# Nanobody recognition of Xenopus protein S100-G

The target is protein S100-G from Xenopus: MANSPKSTLEKSIFDLVETYRKYAGDDCVLNQEELQKLAMKEFPTLCQSDEKEDIMKDVFAQMDMDGDNKVTFKEFALFYCYISISLAEMMCHCK

The starting nanobody, numbered sequentially like the target, is: QVQLQESGGGLVQPGGSLRLSCAASGTSSNSFLYGWYRQAPGKERELVASILLNRFPMYAESVEGRFTISRDNVKNTLYLQMNSLKPEDTAMYYCRDFDTDSWGQGTQVTVSS

Structure prediction before any mutation:
């Protein structure tokens, strides 16, 4: 079932969800390998270290708030929101 | 209450380096996002570096390549390594814990010959 987003923000939300689902596979959650692939492909500016596997192991552990060895869309969306907050703060010079 | 305390500011020559620290006292938490702001006299406060999940730094263009943010979650201490300092880096520097919206009182950095 496809929706046709009517605005830039509606499109951004659909793209976020579709991008997550692309990596999460059949069970709709991310394991560590899937999160690493997502981060390397979709957030290349954040993932420039040669020791990416060790860094992603730590990140996965922090995002897995329930400790069930899976990262849900809720946990991923919080990560995305924090990136967005930092970007907005750096771009906005008005109070 | 959480209290944030910056240290490590001072007077330095252009091209020099300083390392700022921000330590939490009282109740500590492992927040997702921390940052360093600066404010020069007569200017608005600006975010110069942030770090997400202790692993994903982000930098303002004016400091990228010269500043490095990091956090030691065992010590609950946020750092800002400032290299190749320029006179325009002169400002009061503040740390912020975004999750609790807590701020330190600031540490002065002055870059002059």
């Amino acid at each position: 079932m496809a929706n046709s987003p009517k605005s830039t923000l509606e499109k951004s939300i659909f793209d976020l969800v579709e991008t997550y689902r692309k990596y999460a596979g059949d069970d709709c959650v991310l394991n560590q390998e899937e999160l690493q692939k997502l981060a390397m492909k979709e957030f290349p500016t954040l993932c420039q270290s040669d020791e990416k596997e060790d860094i992603m192991k730590d990140v996965f552990a922090q995002m897995d708030m329930d400790g069930d060895n899976k990262v849900t869309f809720k946990e991923f969306a919080l990560f995305y929101c924090y990136i967005s907050i930092s970007l907005a703060e750096m771009m906005c010079h008005c109070k | 209450q959480v209290q944030l305390q910056e240290s490590g500011g001072g007077l330095v020559q252009p091209g020099g380096s300083l390392r700022l620290s921000c330590a939490a006292s009282g109740t500590s938490s492992n927040s997702f996002l921390y940052g360093w702001y600066r404010q020069a006299p007569g200017k608005e406060r600006e975010l110069v570096a942030s770090i997400l999940l202790n692993r994903f730094p982000m930098y303002a263009e004016s400091v990228e390549g010269r500043f490095t943010i990091s956090r030691d979650n065992v010590k609950n201490t946020l750092y800002l390594q400032m290299n190749s300092l320029k006179p325009e880096d002169t400002a009061m520097y503040y740390c912020r814990d975004f999750d609790t919206d807590s701020w330190g009182q600031g540490t002065q950095v002055t870059v002059s010959s």

All structures and binding outcomes here are computed, not measured in a laboratory.

## Trial 1: Lysine in place of Ser50, glycine in place of Arg96

Both changes together versus the starting design: predicted binding is far weaker, so the start remains the incumbent. The binder's Ser50, in CDR2, hydrogen-bonds to target Ser86, while its Arg96, in CDR3, only grazes target Glu89. The variant yields no reliable docked structure. Lysine may be too long for the serine's place, though glycine could also unsettle CDR3.

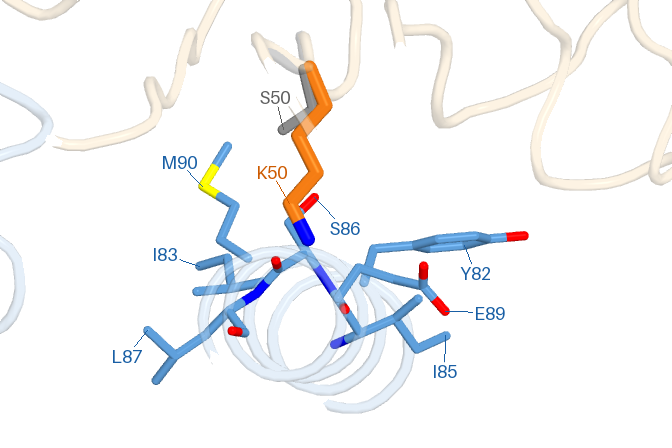
Lys50 overlaid on the earlier pose near target Ser86, Glu89 and Met90, with the old side chain gray, the new orange and target residues blue. The close-ups each come from a single predicted structure, whose polar contacts are dashed; the description keeps to bonds found in a majority of the models.

## Trial 2: Tyrosine in place of Leu53

If the binder takes this CDR2 change, it is predicted to bind more strongly, and the variant becomes the incumbent. Like leucine, tyrosine lies against target Gln62, Met63 and Phe79 and makes a backbone hydrogen bond to Gln62. It also reaches target Val59, although binder Leu52 loses target Ile83. The ring probably covers this largely nonpolar helical surface more fully.

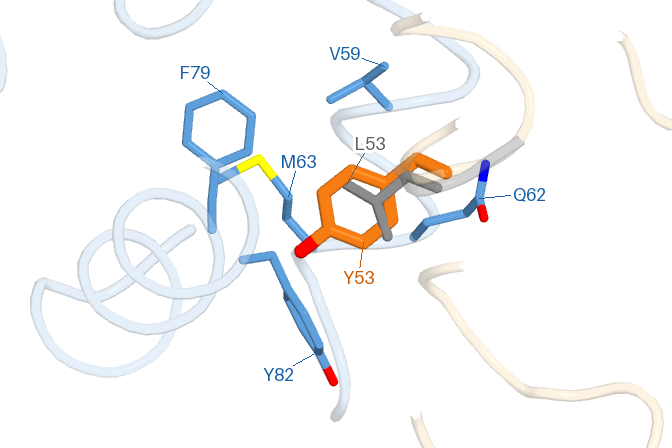
Tyrosine in place of Leu53, with target Val59, Gln62, Met63 and Phe79.

## Trial 3: Lysine in place of Leu52, asparagine in place of Arg55

Should these CDR2 changes be adopted, the predicted hold is far weaker, and the incumbent stays. Binder Leu52 rests on target Phe79 and Tyr82, while Arg55 lies along target Ile55 and Val59 and forms a salt bridge with Asp58. The variant cannot be placed with confidence. Pushing a charge against aromatic rings and removing an ion pair are both plausible causes.

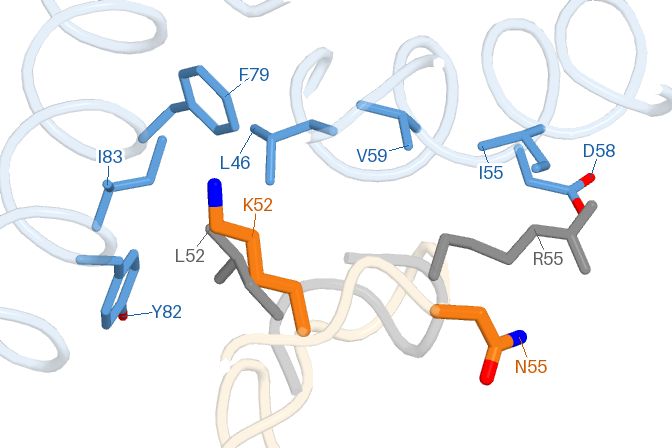
Lys52 and Asn55 overlaid on the earlier pose, with target Asp58, Phe79 and Tyr82.

## Trial 4: Tryptophan in place of Pro57, arginine in place of Tyr59

This CDR2 pair versus the incumbent: about equivalent in predicted binding, and not kept. Before and after, binder position 57 only brushes target Leu46, and position 59 target Met90. Both seem too peripheral for bulk or charge to matter much, even though binder Met58, between them, loses target Ile83 and Ser86.

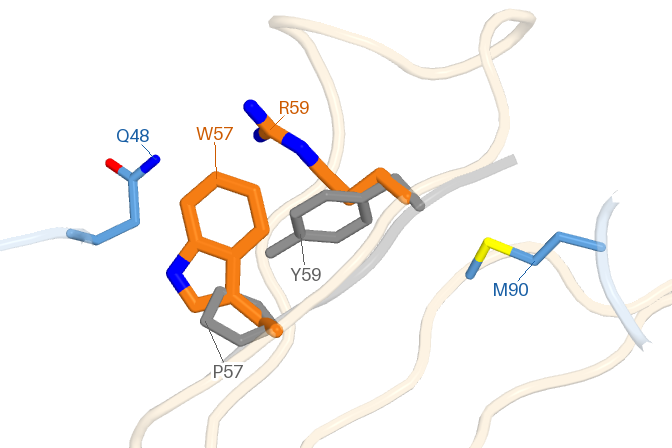
Trp57 and Arg59, with target Gln48 and Met90.

## Trial 5: Isoleucine in place of Leu52

With this change, the binder is expected to bind about as strongly, so the incumbent stands. Isoleucine keeps target Phe79 and Tyr82 and adds Ile83, while binder Leu33 picks up target Ile85. Either isomer apparently suits this hydrophobic patch, and the extra contacts bring no clear benefit.

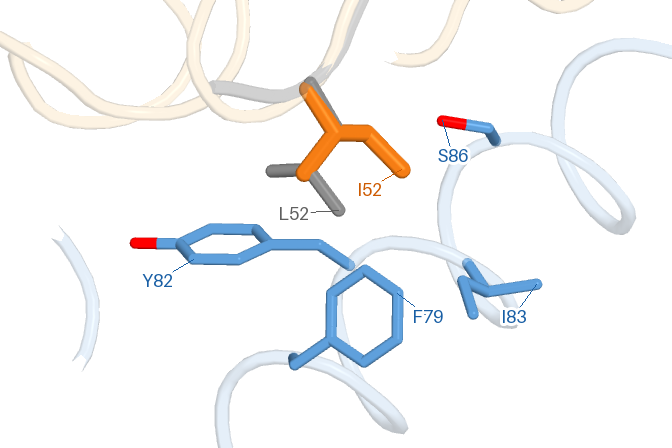
Isoleucine in place of Leu52, with target Phe79, Tyr82 and Ile83.

## Trial 6: Threonine in place of Ser50

Should threonine be adopted, the modelled hold is about equally tight, and serine stays. Threonine preserves the hydrogen bond to target Ser86 and also nestles against that residue. Binder Leu33 gains target Ile85, while Met58 loses target Ile83. A small hydroxyl-bearing side chain appears to suffice, with room for an added methyl group.

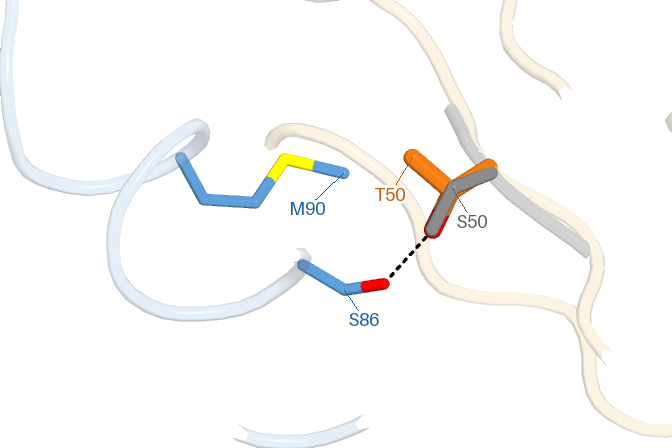
Threonine in place of Ser50, with target Ser86 and Met90.

## Trial 7: Isoleucine in place of both Met58 and Tyr59

These changes versus the incumbent: far stronger in predicted binding, making this the new incumbent. Binder Ile58 meets the same target residues as methionine, Ile83, Ser86 and Met90, and position 59 still only skims Met90. Elsewhere, binder Phe56 gains target Cys47 and Ile83, Glu44 gains target His93, and Arg55 loses target Val59. Stiffer, β-branched side chains may seat CDR2 better, but the contacts do not single out either change.

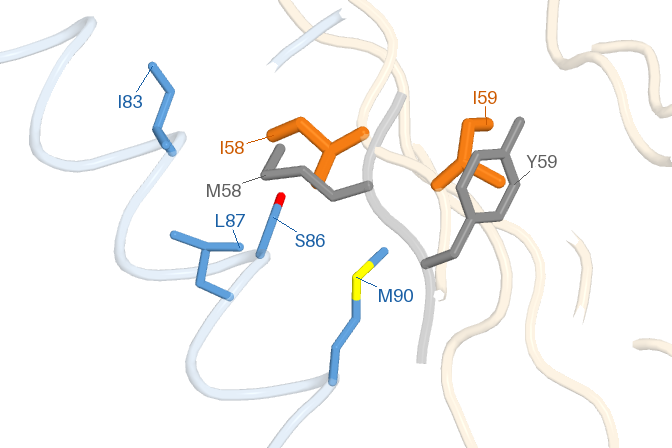
Ile58 and Ile59, with target Ile83, Ser86, Leu87 and Met90.

## Trial 8: Isoleucine in place of Leu52, alanine in place of Pro57

If both changes are made, the binder is predicted to bind more strongly, and both are carried forward. Binder Ile52 again adds target Ile83 to Phe79 and Tyr82. Ala57 scarcely reaches target Cys47, on which proline rested, and Ile58 loses target Ser86. Isoleucine alone made little difference earlier, so alanine may help by relaxing the backbone, or the gain may depend on the combination and its new neighbors.

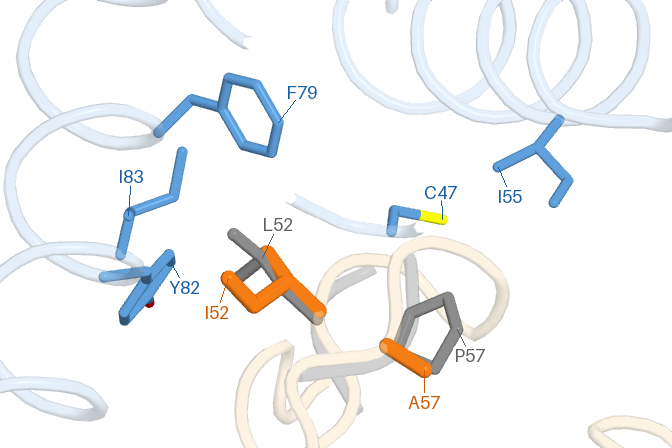
Ile52 and Ala57, with target Cys47, Phe79, Tyr82 and Ile83.

## Trial 9: Phenylalanine in place of Tyr53, glycine in place of Asn54

Should this pair be adopted, the target is expected to be held more weakly, so the incumbent remains. Binder Phe53 still covers target Val59, Gln62, Met63 and Phe79, but the backbone hydrogen bond to Gln62 disappears. So does the bond from binder Asn54 to Gln62, and glycine makes no lasting contact. Losing this polar anchoring probably explains the decline.

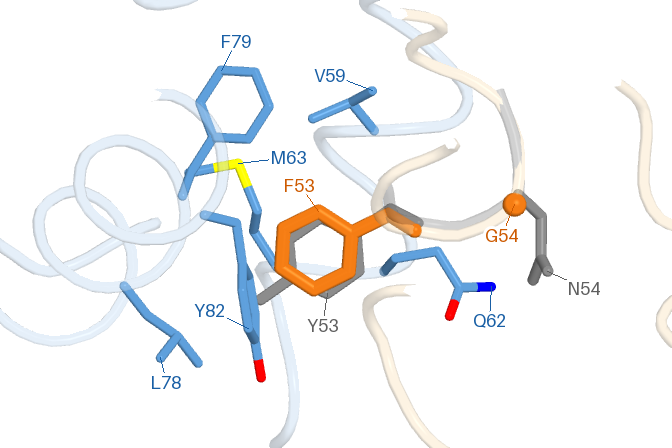
Phe53 and Gly54, with target Val59, Gln62, Met63 and Phe79.

## Trial 10: Lysine in place of Leu33, isoleucine in place of Asn54

These changes versus the incumbent: far weaker by prediction, and discarded. Binder Leu33, in CDR1, sits on target Tyr82 and Ile85, and Asn54 hydrogen-bonds to target Gln62. No dependable binding geometry emerges for the variant. Lysine brings charge to a nonpolar patch, while isoleucine cannot make asparagine's side-chain hydrogen bond, and either could be responsible.

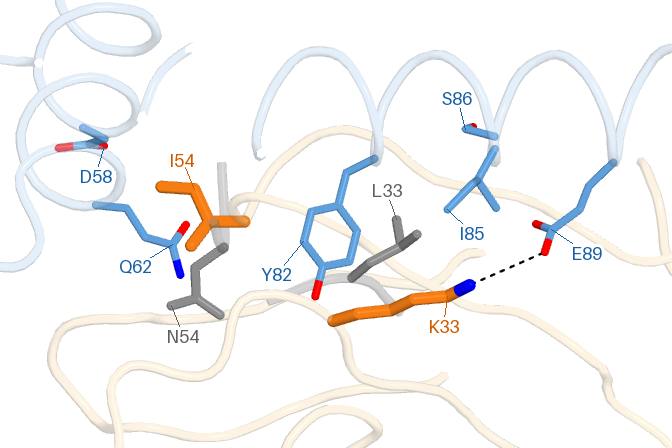
Lys33 and Ile54, with target Gln62, Tyr82 and Ile85.

## Trial 11: Leucine in place of Phe32, tyrosine in place of Ile59

If the binder is changed in both places, it is predicted to bind about as strongly, and neither change is kept. Leucine in CDR1 takes over phenylalanine's contact with target Tyr82, and position 59 remains at the fringe of target Met90. That tyrosine can return suggests, without proving, that Ile58 mattered more in trial 7.

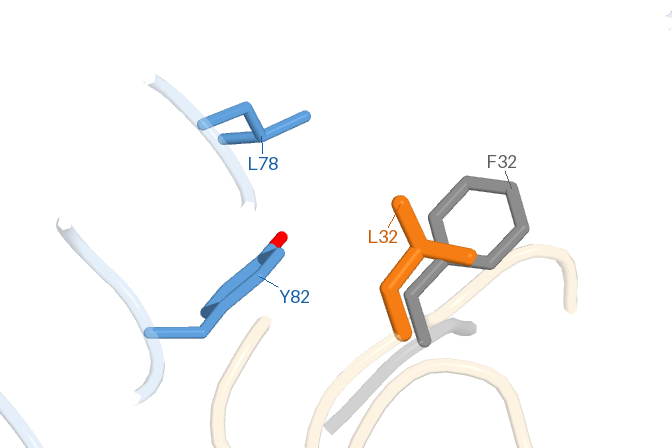
Leucine in place of Phe32, with target Leu78 and Tyr82.

## Trial 12: Tryptophan in place of Tyr53, tyrosine in place of Phe56

Should these larger rings be adopted, the computed hold is weaker, and the incumbent stays. Binder Trp53 retains tyrosine's contacts. Tyr56 keeps phenylalanine's partners on the target, Leu46, Cys47, Met56, Phe79 and Ile83, and adds Ile55. Binder Asn54 also settles against target Gln62, and Ile59 and Glu64 reach target Gln48. These gains do not explain the decline, which may reflect crowding or a hydroxyl in a nonpolar pocket.

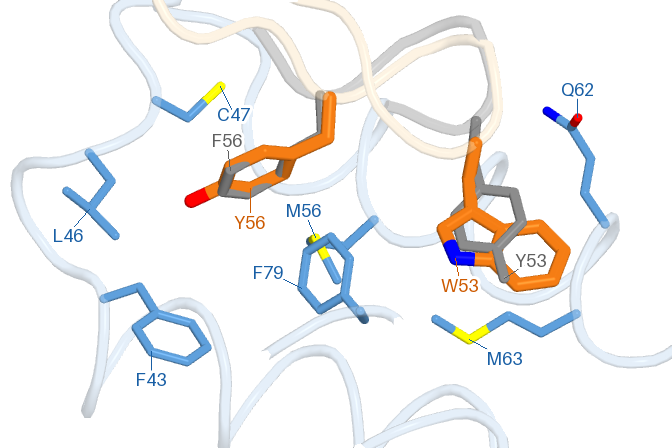
Trp53 and Tyr56, with target Leu46, Cys47, Met56, Gln62, Met63 and Phe79.

## Trial 13: Glutamine in place of Arg55

Glutamine versus the incumbent's arginine: far weaker in predicted binding, so arginine stays. Binder Arg55 forms salt bridges with target Glu51 and Asp58 and lies against Ile55 and Asp58. The shorter, neutral glutamine merely touches Asp58. This single change suggests that the acidic patch needs a long, positively charged partner, which may also account for part of trial 3.

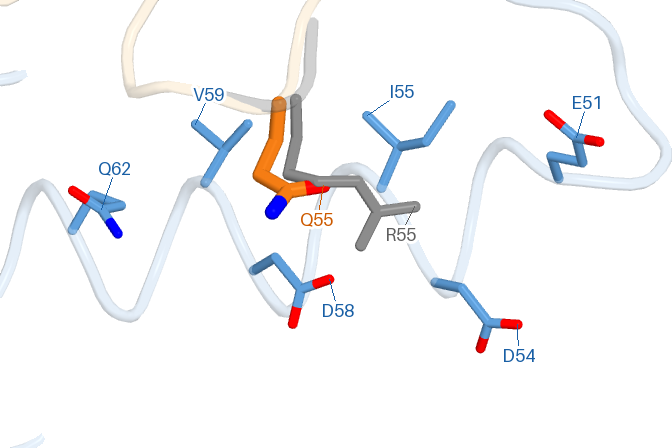
Glutamine in place of Arg55, with target Glu51, Ile55 and Asp58.

## Trial 14: Phenylalanine in place of Leu33, leucine in place of Ile52

With both changes, the binder is expected to bind about as strongly, leaving the incumbent in place. Binder Phe33 keeps target Tyr82 and Ile85, and Leu52 keeps target Phe79, Tyr82 and Ile83. Binder Tyr53 gains packing against target Tyr82 as Phe32 and Asp99 lose it, and Ile58 regains target Ser86. Both positions seem to accept more than one hydrophobic shape.

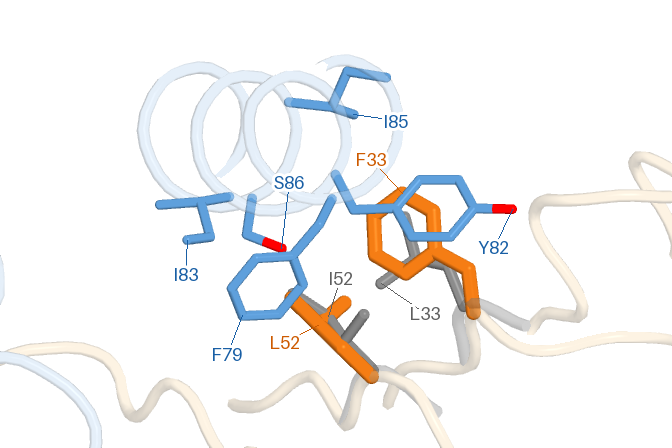
Phe33 and Leu52, with target Phe79, Tyr82, Ile83 and Ile85.

## Trial 15: Leucine in place of Phe32

Should leucine be adopted alone, the predicted hold is about equally tight, and the incumbent is retained. Binder position 32 still leans on target Tyr82. Binder Asp99 no longer packs against that ring, while Ile58 gains target Ser86. As trial 11 suggested, this contact does not appear to need an aromatic side chain.

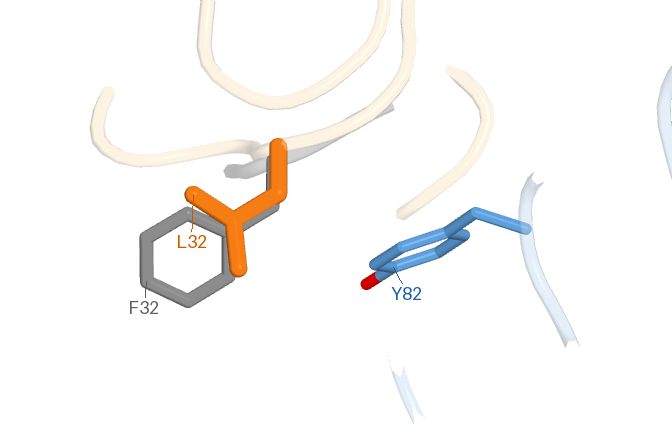
Leucine in place of Phe32, beside target Tyr82.

## Trial 16: Glutamate in place of Leu33

Glutamate versus the incumbent's leucine: far weaker in modelled binding, and not kept. Binder Glu33 retains target Tyr82 and forms a hydrogen bond to Ser86 but loses Ile85, while binder Ile58 gains target Ser86. The new bond probably cannot repay the cost of stripping water from a carboxylate. Variants with either charge here fare poorly, whereas the one with phenylalanine holds level.

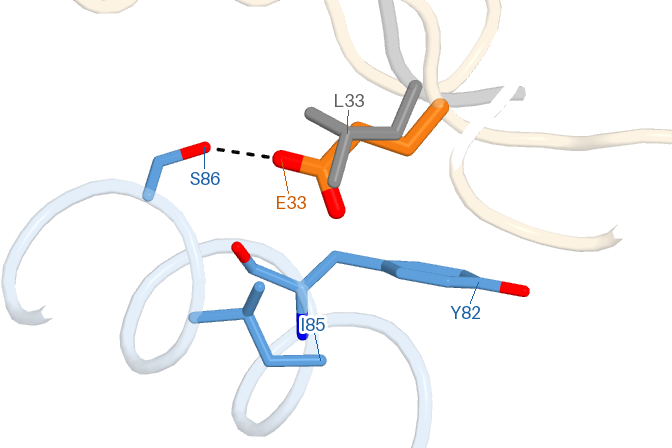
Glutamate in place of Leu33, with target Tyr82, Ile85 and Ser86.

## Trial 17: Leucine in place of Phe56

If the binder takes this change, it is predicted to bind less strongly, so phenylalanine stays. Leucine keeps target Leu46 and Phe79 and adds Ile55, but loses Cys47, Met56 and Ile83. New contacts from binder Tyr53 to target Tyr82 and from Ile58 to target Leu46 do not compensate. The smaller side chain probably underfills this pocket between loop and helices.

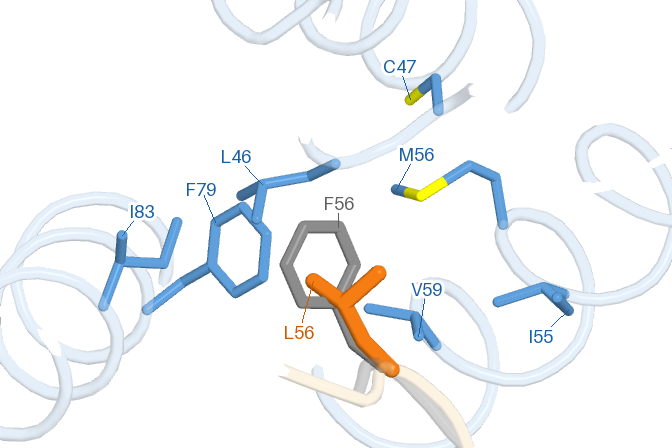
Leucine in place of Phe56, with target Leu46, Cys47, Met56, Phe79 and Ile83.

## The final design

The best design overall comes from trial 8 and carries Ile52, Tyr53, Ala57, Ile58 and Ile59. It is predicted to bind far more strongly than the start, with a confidently modelled interface.

Its sequence is: QVQLQESGGGLVQPGGSLRLSCAASGTSSNSFLYGWYRQAPGKERELVASIIYNRFAIIAESVEGRFTISRDNVKNTLYLQMNSLKPEDTAMYYCRDFDTDSWGQGTQVTVSS

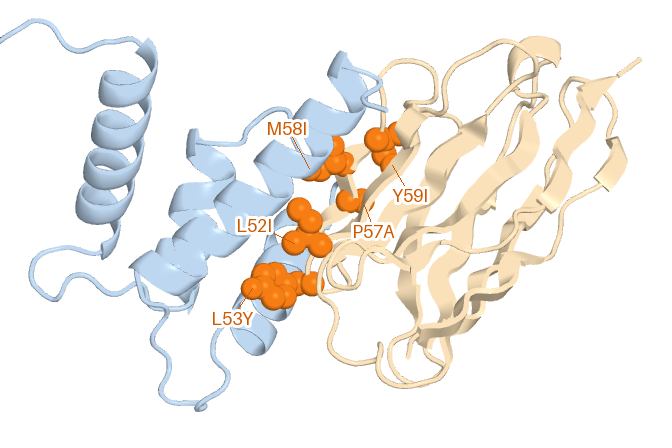
The final complex, with the target pale blue, the binder pale orange and side chains that differ from the start as orange spheres.

## What the target wants from a binder

The predictions favor a hydrophobic CDR2 core covering target Phe79, Tyr82 and Ile83. On the binder, this means leucine or isoleucine at 52, tyrosine at 53 reaching target Val59 and Met63, and phenylalanine at 56 filling the pocket beside target Leu46 and Cys47. Isoleucine at 58, against target Ile83 and Met90, is favored too, though never tested alone. In CDR1, positions 32 and 33 suit leucine or phenylalanine against target Tyr82, with 33 also covering Ile85.

Around this core, the predictions favor polar partners on the binder: above all Arg55 for target Glu51 and Asp58, along with Asn54 for target Gln62 and serine or threonine at 50 for target Ser86. Positions 57 and 59 are peripheral and more permissive. Untested supporting contacts join binder Tyr37, Glu44 and Leu47 to target Glu89, Lys95 and Met90, respectively, and binder Phe98 and Asp99 to target Ile85 and Tyr82.

The predictions argue against glutamate at binder position 33, shrinking Phe56 and neutralizing Arg55. On the less certain evidence of paired changes, they also disfavor lysine at 33, 50 or 52, replacing Asn54, and enlarging the rings at 53 and 56 together.